Designing a nanobody against a Trichonephila clavata DUF1758 protein

This site asks a binder to cover exposed hydrocarbon while accommodating the charges right beside it. The target is a DUF1758 domain-containing protein from Trichonephila clavata, and its helices and loops place leucine, isoleucine and proline among both acidic and basic side chains.

Target sequence: MNAVKQRRTAIRGAFTKSANNLEDLLSSELSDVKFDEIEVTLEQLSVKFKQLKECDDQVHDLLQQEKCSQDIYEKEYLSYEKYEDRFIALKTKVNRITKPLSNEDGSSKNTQFTESVPHLKLPEIELRKFDGNPKE

Starting nanobody: QVQLVETGGGLVQPGGSLKLSCAASGSSFGSVRAGWYRQAPGKQRELVATMVFTRTLASEDSVKGRFTISRDNAKNTVYLQMNSLKPEDTAVYYCNALYLKNLDDDYWGQGTQVTVSS

Co-folded model of the target and the binder:
Amino acid sequence: MNAVKQRRTAIRGAFTKSANNLEDLLSSELSDVKFDEIEVTLEQLSVKFKQLKECDDQVHDLLQQEKCSQDIYEKEYLSYEKYEDRFIALKTKVNRITKPLSNEDGSSKNTQFTESVPHLKLPEIELRKFDGNPKE
Amino acid sequence: QVQLVETGGGLVQPGGSLKLSCAASGSSFGSVRAGWYRQAPGKQRELVATMVFTRTLASEDSVKGRFTISRDNAKNTVYLQMNSLKPEDTAVYYCNALYLKNLDDDYWGQGTQVTVSS
């Protein structure tokens, strides 16, 4: 229990630092250089969140083995949920920037990017799809 | 509050050119993402071209090589240069913008009519 919680505390610290950095980048002046940094920082945040989920799964398993009260179990789950909510909120903000609006009502048409037009090389935060099924 | 105003629409013959402008007021910063959409009668609104910062992010295949999105951040204005216009380009053209200070809401202009006809 204590070793898992110590590791979790360190990872929570690293997650919070990366999340604060991403929020600062999202508040700063526009540049293409800062946009690349935003994408990298979100990737780093995703790695930390995955590590947190692993730690919280172990804590929840140990709490079940110890037959702790329902209140303790729920408190631990709500604590994890705060980190998940923050991660989803930041990911959503980055996707708002990088993902152009498709057709509003789900109709679709293939739209092709061309190499003759400069565009952002996005990681797969949300795969860029003009072909989701957007109708143009 | 941000307002977007499109200008430059009108009637043009096939093969002609138009340049649309989208001037933004009510923000001291440029948009992080800007785009042009169009809606023909009886059809869904479709993406024409979009850019993030100074990079063109996407353009629709049927307008590739004919339409160019650009911006002038000093004038807080986004442009769509439309060349070699065809009757199928007839639509209402809307500009769209997203701002870092308000990532929850896109802003839309009221639209400008482009009609390509003999």

All structures and outcomes here are computed predictions, and none has been measured in an experiment. Numbering runs sequentially along each chain, without an antibody scheme.

At the start, binder Val32, Val52 and Leu103 surround target Ile97, while framework residues cover target Pro100 and Leu101. Binder Arg55 pairs with target Asp36, and binder Asp106 with target Arg96. Each step mutates the reference, meaning the best nanobody so far.

Step 1 combines V32A, N96V and L100Q, and it scores below the reference. Binder Val32 and Leu100 both rest against target Leu30 beforehand, while Asn96 only grazes target Leu101. Less hydrophobic cover may be the cost, but the variant cannot be placed reliably and no single mutation can be blamed.

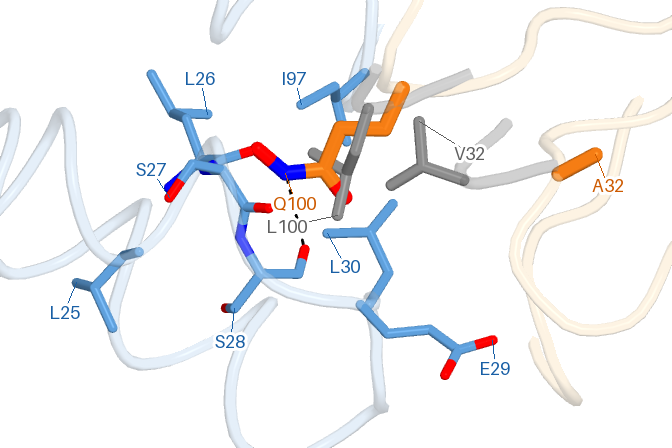
L100Q and V32A near target Leu26, Leu30 and Ile97, with old side chains gray, new ones orange and target residues blue. Only one of the repeated predictions is pictured each time, with dashes for its possible hydrogen bonds; only those that persist from model to model count as bonds in the text.

Step 2 makes V52T, L57I and A58L in CDR2, and the modelled interface deteriorates. In the reference, Val52 meets target Ile97, Leu57 meets target Thr98, and Ala58 has no regular partner. A threonine hydroxyl might suit the nonpolar Ile97 poorly, although the uncertain binding geometry leaves that a guess.

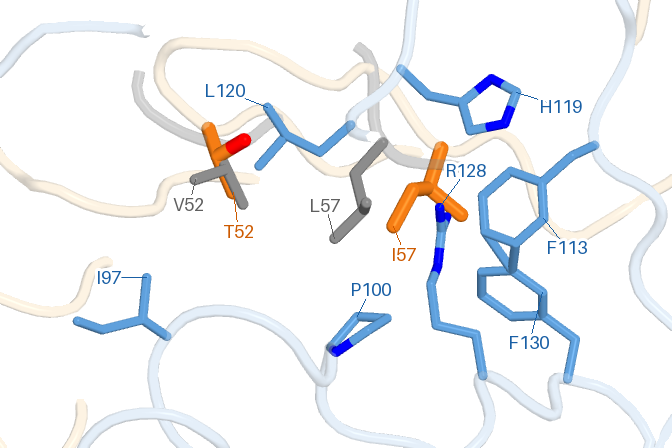
L57I and V52T overlaid on the earlier pose, with target residues including Ile97 and Pro100.

In step 3, R33Y in CDR1 is predicted to diminish binding. Binder Arg33 sits near the like charge of target Arg96, yet it also hydrogen-bonds to that residue's backbone and lies against target Pro100. The tyrosine variant finds no convincing placement. Arginine's reach and hydrogen bonding probably outweigh the repulsion.

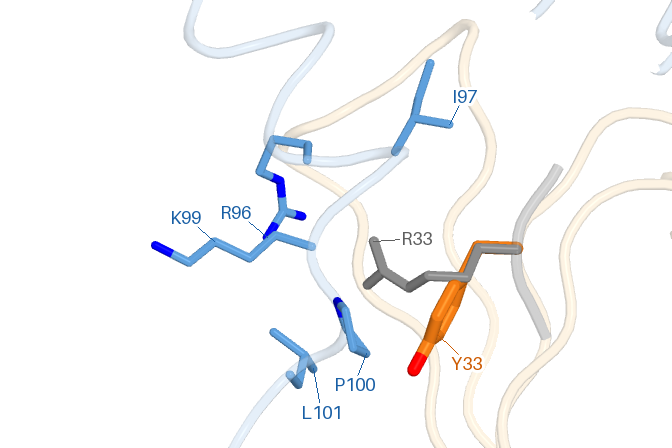
R33Y overlaid on the earlier pose, beside target Arg96, Ile97 and Pro100.

Step 4, L57M, scores level with the reference and is not kept. The binder shifts, and methionine has no lasting contact where leucine touched target Thr98. That contact therefore looks dispensable.

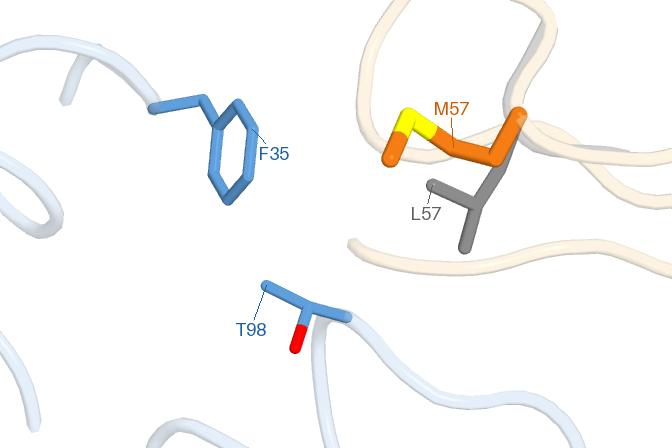
L57M near target Phe35 and Thr98, with the old binder overlaid on the new pose.

With L98I in step 5, the modelled interface deteriorates, so the starting design remains the reference. Leu98 in CDR3 lies against target Arg96, whereas the isoleucine variant has no dependable pose. The two side chains are isomers, which suggests that branching next to the backbone fits this spot less well.

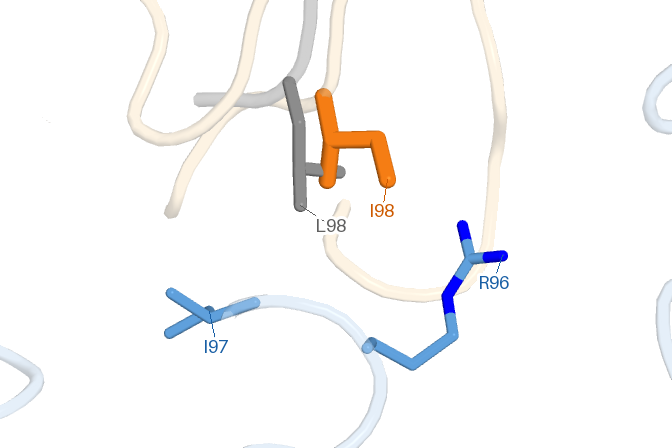
L98I beside target Arg96 and Ile97.

Step 6, F53V, is predicted to boost binding and becomes the reference. Valine touches the same target residues as the ring did, Leu30, Ser31 and Asp32, and neighboring binder Thr54 gains a backbone hydrogen bond to Asp32. The smaller side chain plausibly lets CDR2 settle more snugly against the target.

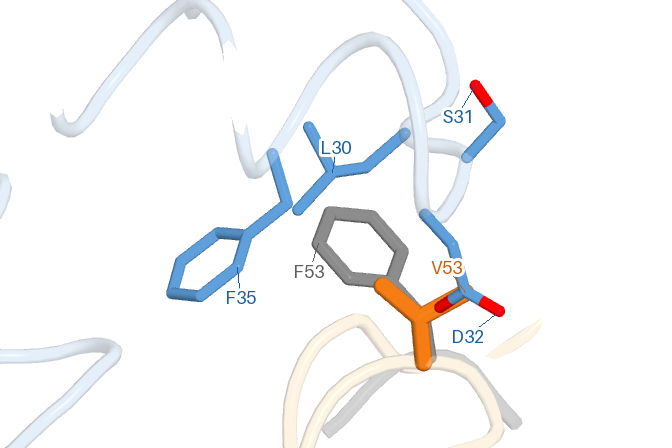
F53V with target Leu30, Ser31, Asp32 and Phe35.

Step 7 tries V32I, which leaves predicted binding about unchanged, and valine stays. Isoleucine still reaches target Leu30 and Ile97, but binder Val53 loses touch with Leu30. The extra carbon seems only to redistribute the packing.

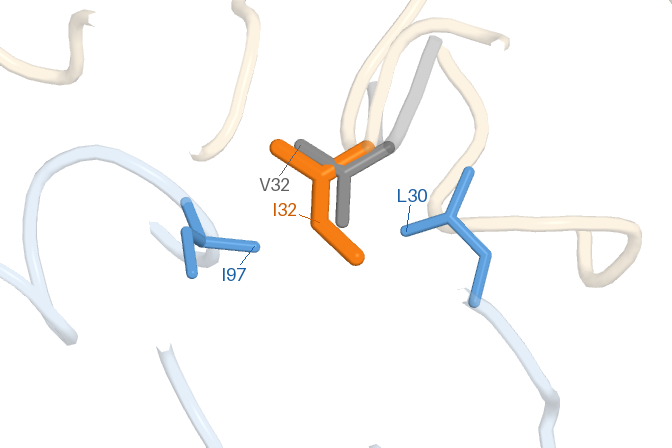
V32I beside target Leu30 and Ile97.

Step 8, R33T, scores far below the reference. No trustworthy pose emerges, and threonine is probably too short to reproduce arginine's contacts with the target's Arg96 backbone and Pro100. As with tyrosine, removing the like charge does not appear to repay what is lost.

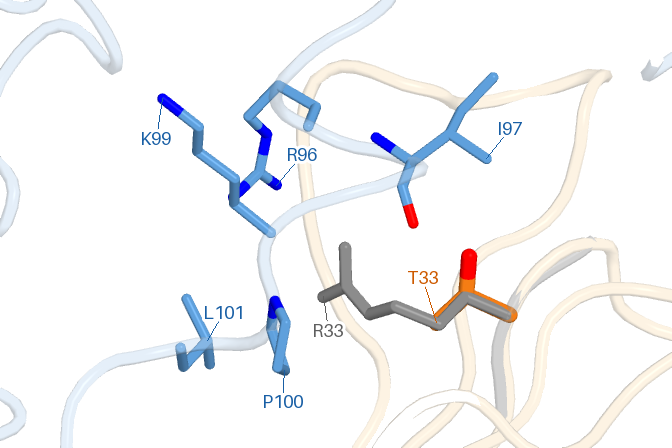
R33T overlaid on the earlier pose, near target Arg96, Pro100 and Leu101.

Step 9 makes T54S, the modelled interface improves, and serine is carried forward. Both residues hydrogen-bond to target Asp32 in the same way, backbone bond included, so the contacts do not explain the gain. Dropping the methyl may simply give the hydroxyl more freedom to align with the carboxylate.

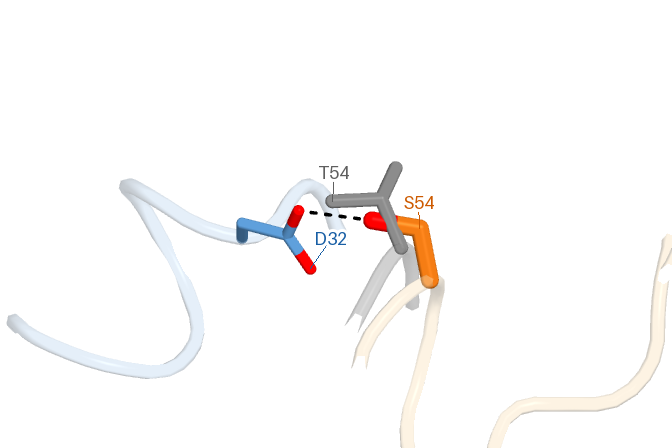
T54S beside target Asp32.

In step 10, V32A, L57T and D105R together are predicted to diminish binding sharply. In the reference, Val32 covers target Leu30 and Ile97, Leu57 lies against target Thr98 and Pro100, and Asp105 just brushes target Arg96. The mutations trim hydrocarbon and put a positive charge near an arginine, but without a reliable pose or separate tests the cause stays open.

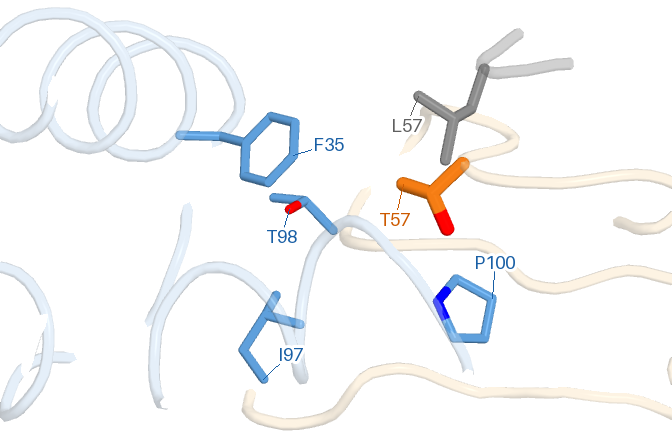
L57T with target Phe35, Ile97, Thr98 and Pro100.

Step 11, K101Q in CDR3, scores about the same as the reference and is set aside. Neither lysine nor glutamine engages the target consistently, which fits the indifference to charge here.

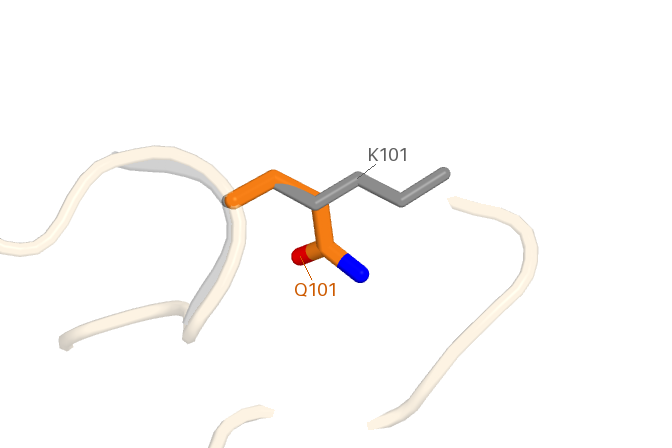
K101Q, with no target residue near enough to draw.

Step 12 combines A58Y, K101Q and D105R and scores above the reference, so all three are kept. The pose moves, yet binder positions 58 and 101 still lack a steady partner, and Arg105 only skims target Arg96, as the aspartate did. These contacts offer no explanation. K101Q was neutral alone, which hints at the other mutations or at the combination.

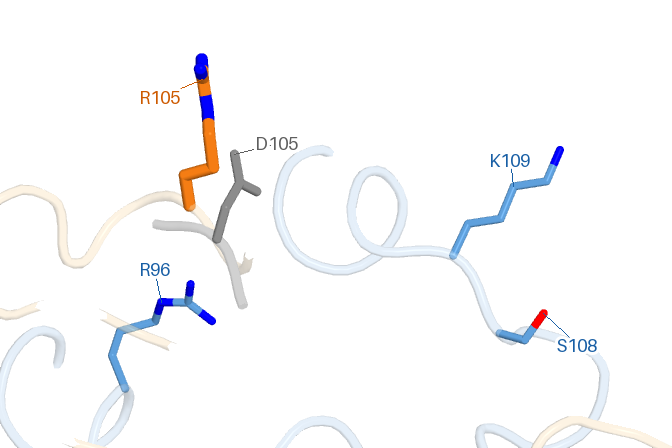
D105R near target Arg96, Ser108 and Lys109.

Step 13 makes V32A alone, and the modelled interface deteriorates greatly. Alanine loses valine's contacts with target Leu30 and Ile97, and the nanobody repositions. Binder Val52 leaves Ile97, and Tyr37 loses both its packing and its hydrogen bond with target Leu101. New contacts from binder Arg33, Leu57 and Tyr58, to target Ile97, Phe35 and Leu101 respectively, do not compensate. In this background, valine appears to steady the whole arrangement.

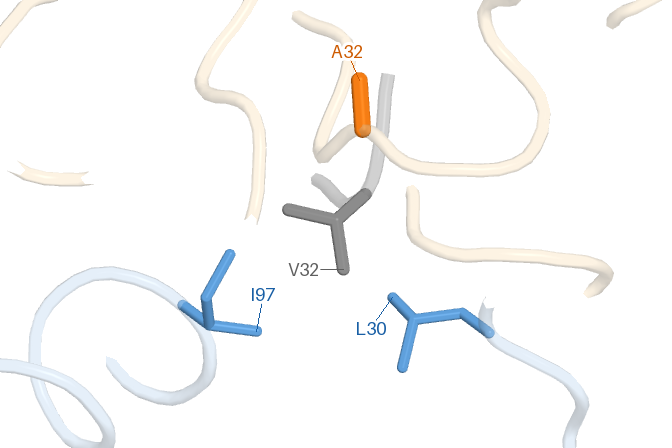
V32A beside target Leu30 and Ile97.

Step 14 brings together F29S, V32A and L57T, which are predicted to boost binding and enter the reference. The pose shifts again, and this time Ala32 holds on to target Ile97 while giving up Leu30. Binder Arg33 gains a hydrogen bond to the Ile97 backbone. Thr57 drops leucine's contact with target Thr98, and binder position 29 has no stable contact before or after.

Since V32A alone is so costly in the same reference, F29S, L57T or both must change how alanine is accommodated. One possibility is that the CDR1 loop settles differently and brings Arg33 within reach of more target backbone, but neither companion mutation is tested separately.

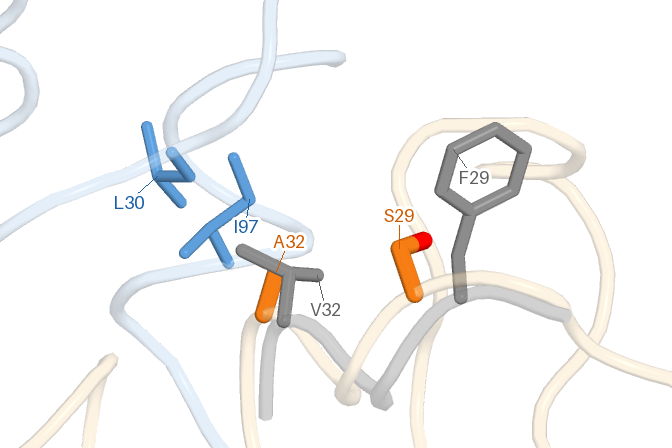
V32A and F29S with target Leu30 and Ile97.

Step 15, T56V, makes no appreciable difference to the modelled interface and is not adopted. It exchanges a hydroxyl for a methyl at a CDR2 position where neither residue keeps contact with the target.

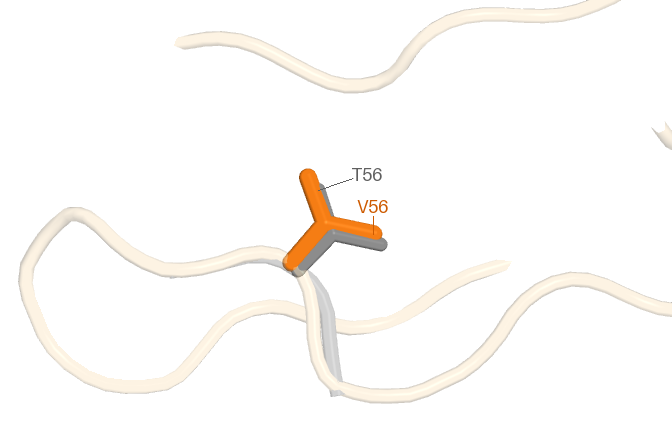
T56V, with no target residue close enough to show.

The best design is the one from step 14, carrying F29S, V32A, F53V, T54S, L57T, A58Y, K101Q and D105R. It scores far above the start, although its interface is predicted with only moderate confidence.

Final nanobody: QVQLVETGGGLVQPGGSLKLSCAASGSSSGSARAGWYRQAPGKQRELVATMVVSRTTYSEDSVKGRFTISRDNAKNTVYLQMNSLKPEDTAVYYCNALYLQNLDRDYWGQGTQVTVSS

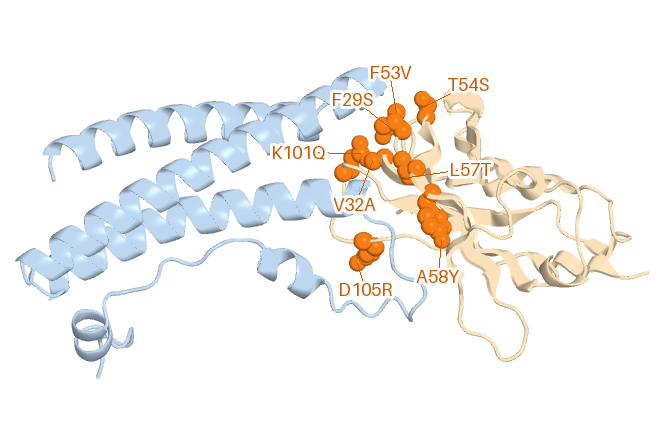
The final complex, with the target pale blue, the binder pale orange and side chains that differ from the start as orange spheres.

The predictions favor a binder that surrounds target Ile97 with aliphatic side chains, here Ala32, Val52, Leu98 and Leu103, and extends that cover to target Leu26 and Leu30 through Leu100. Binder Leu47 and Thr50 meet target Pro100, while Tyr37 and Trp108 meet target Leu101. Charges are matched by binder Arg55 against target Asp32 and Asp36, and by binder Asp106 against target Arg96. The residues in those last two groups are never mutated, so their roles rest on the modelled structure alone.

Among the tested binder positions, the predictions prefer arginine at 33 to reach the target backbone, leucine at 98, and a compact valine at 53 followed by a small hydroxyl at 54 next to target Asp32. They disfavor tyrosine or threonine at 33 and isoleucine at 98. Position 32 takes valine or isoleucine about equally, while alanine is favored only in the design that also gains F29S and L57T, so shrinking it in isolation is best avoided.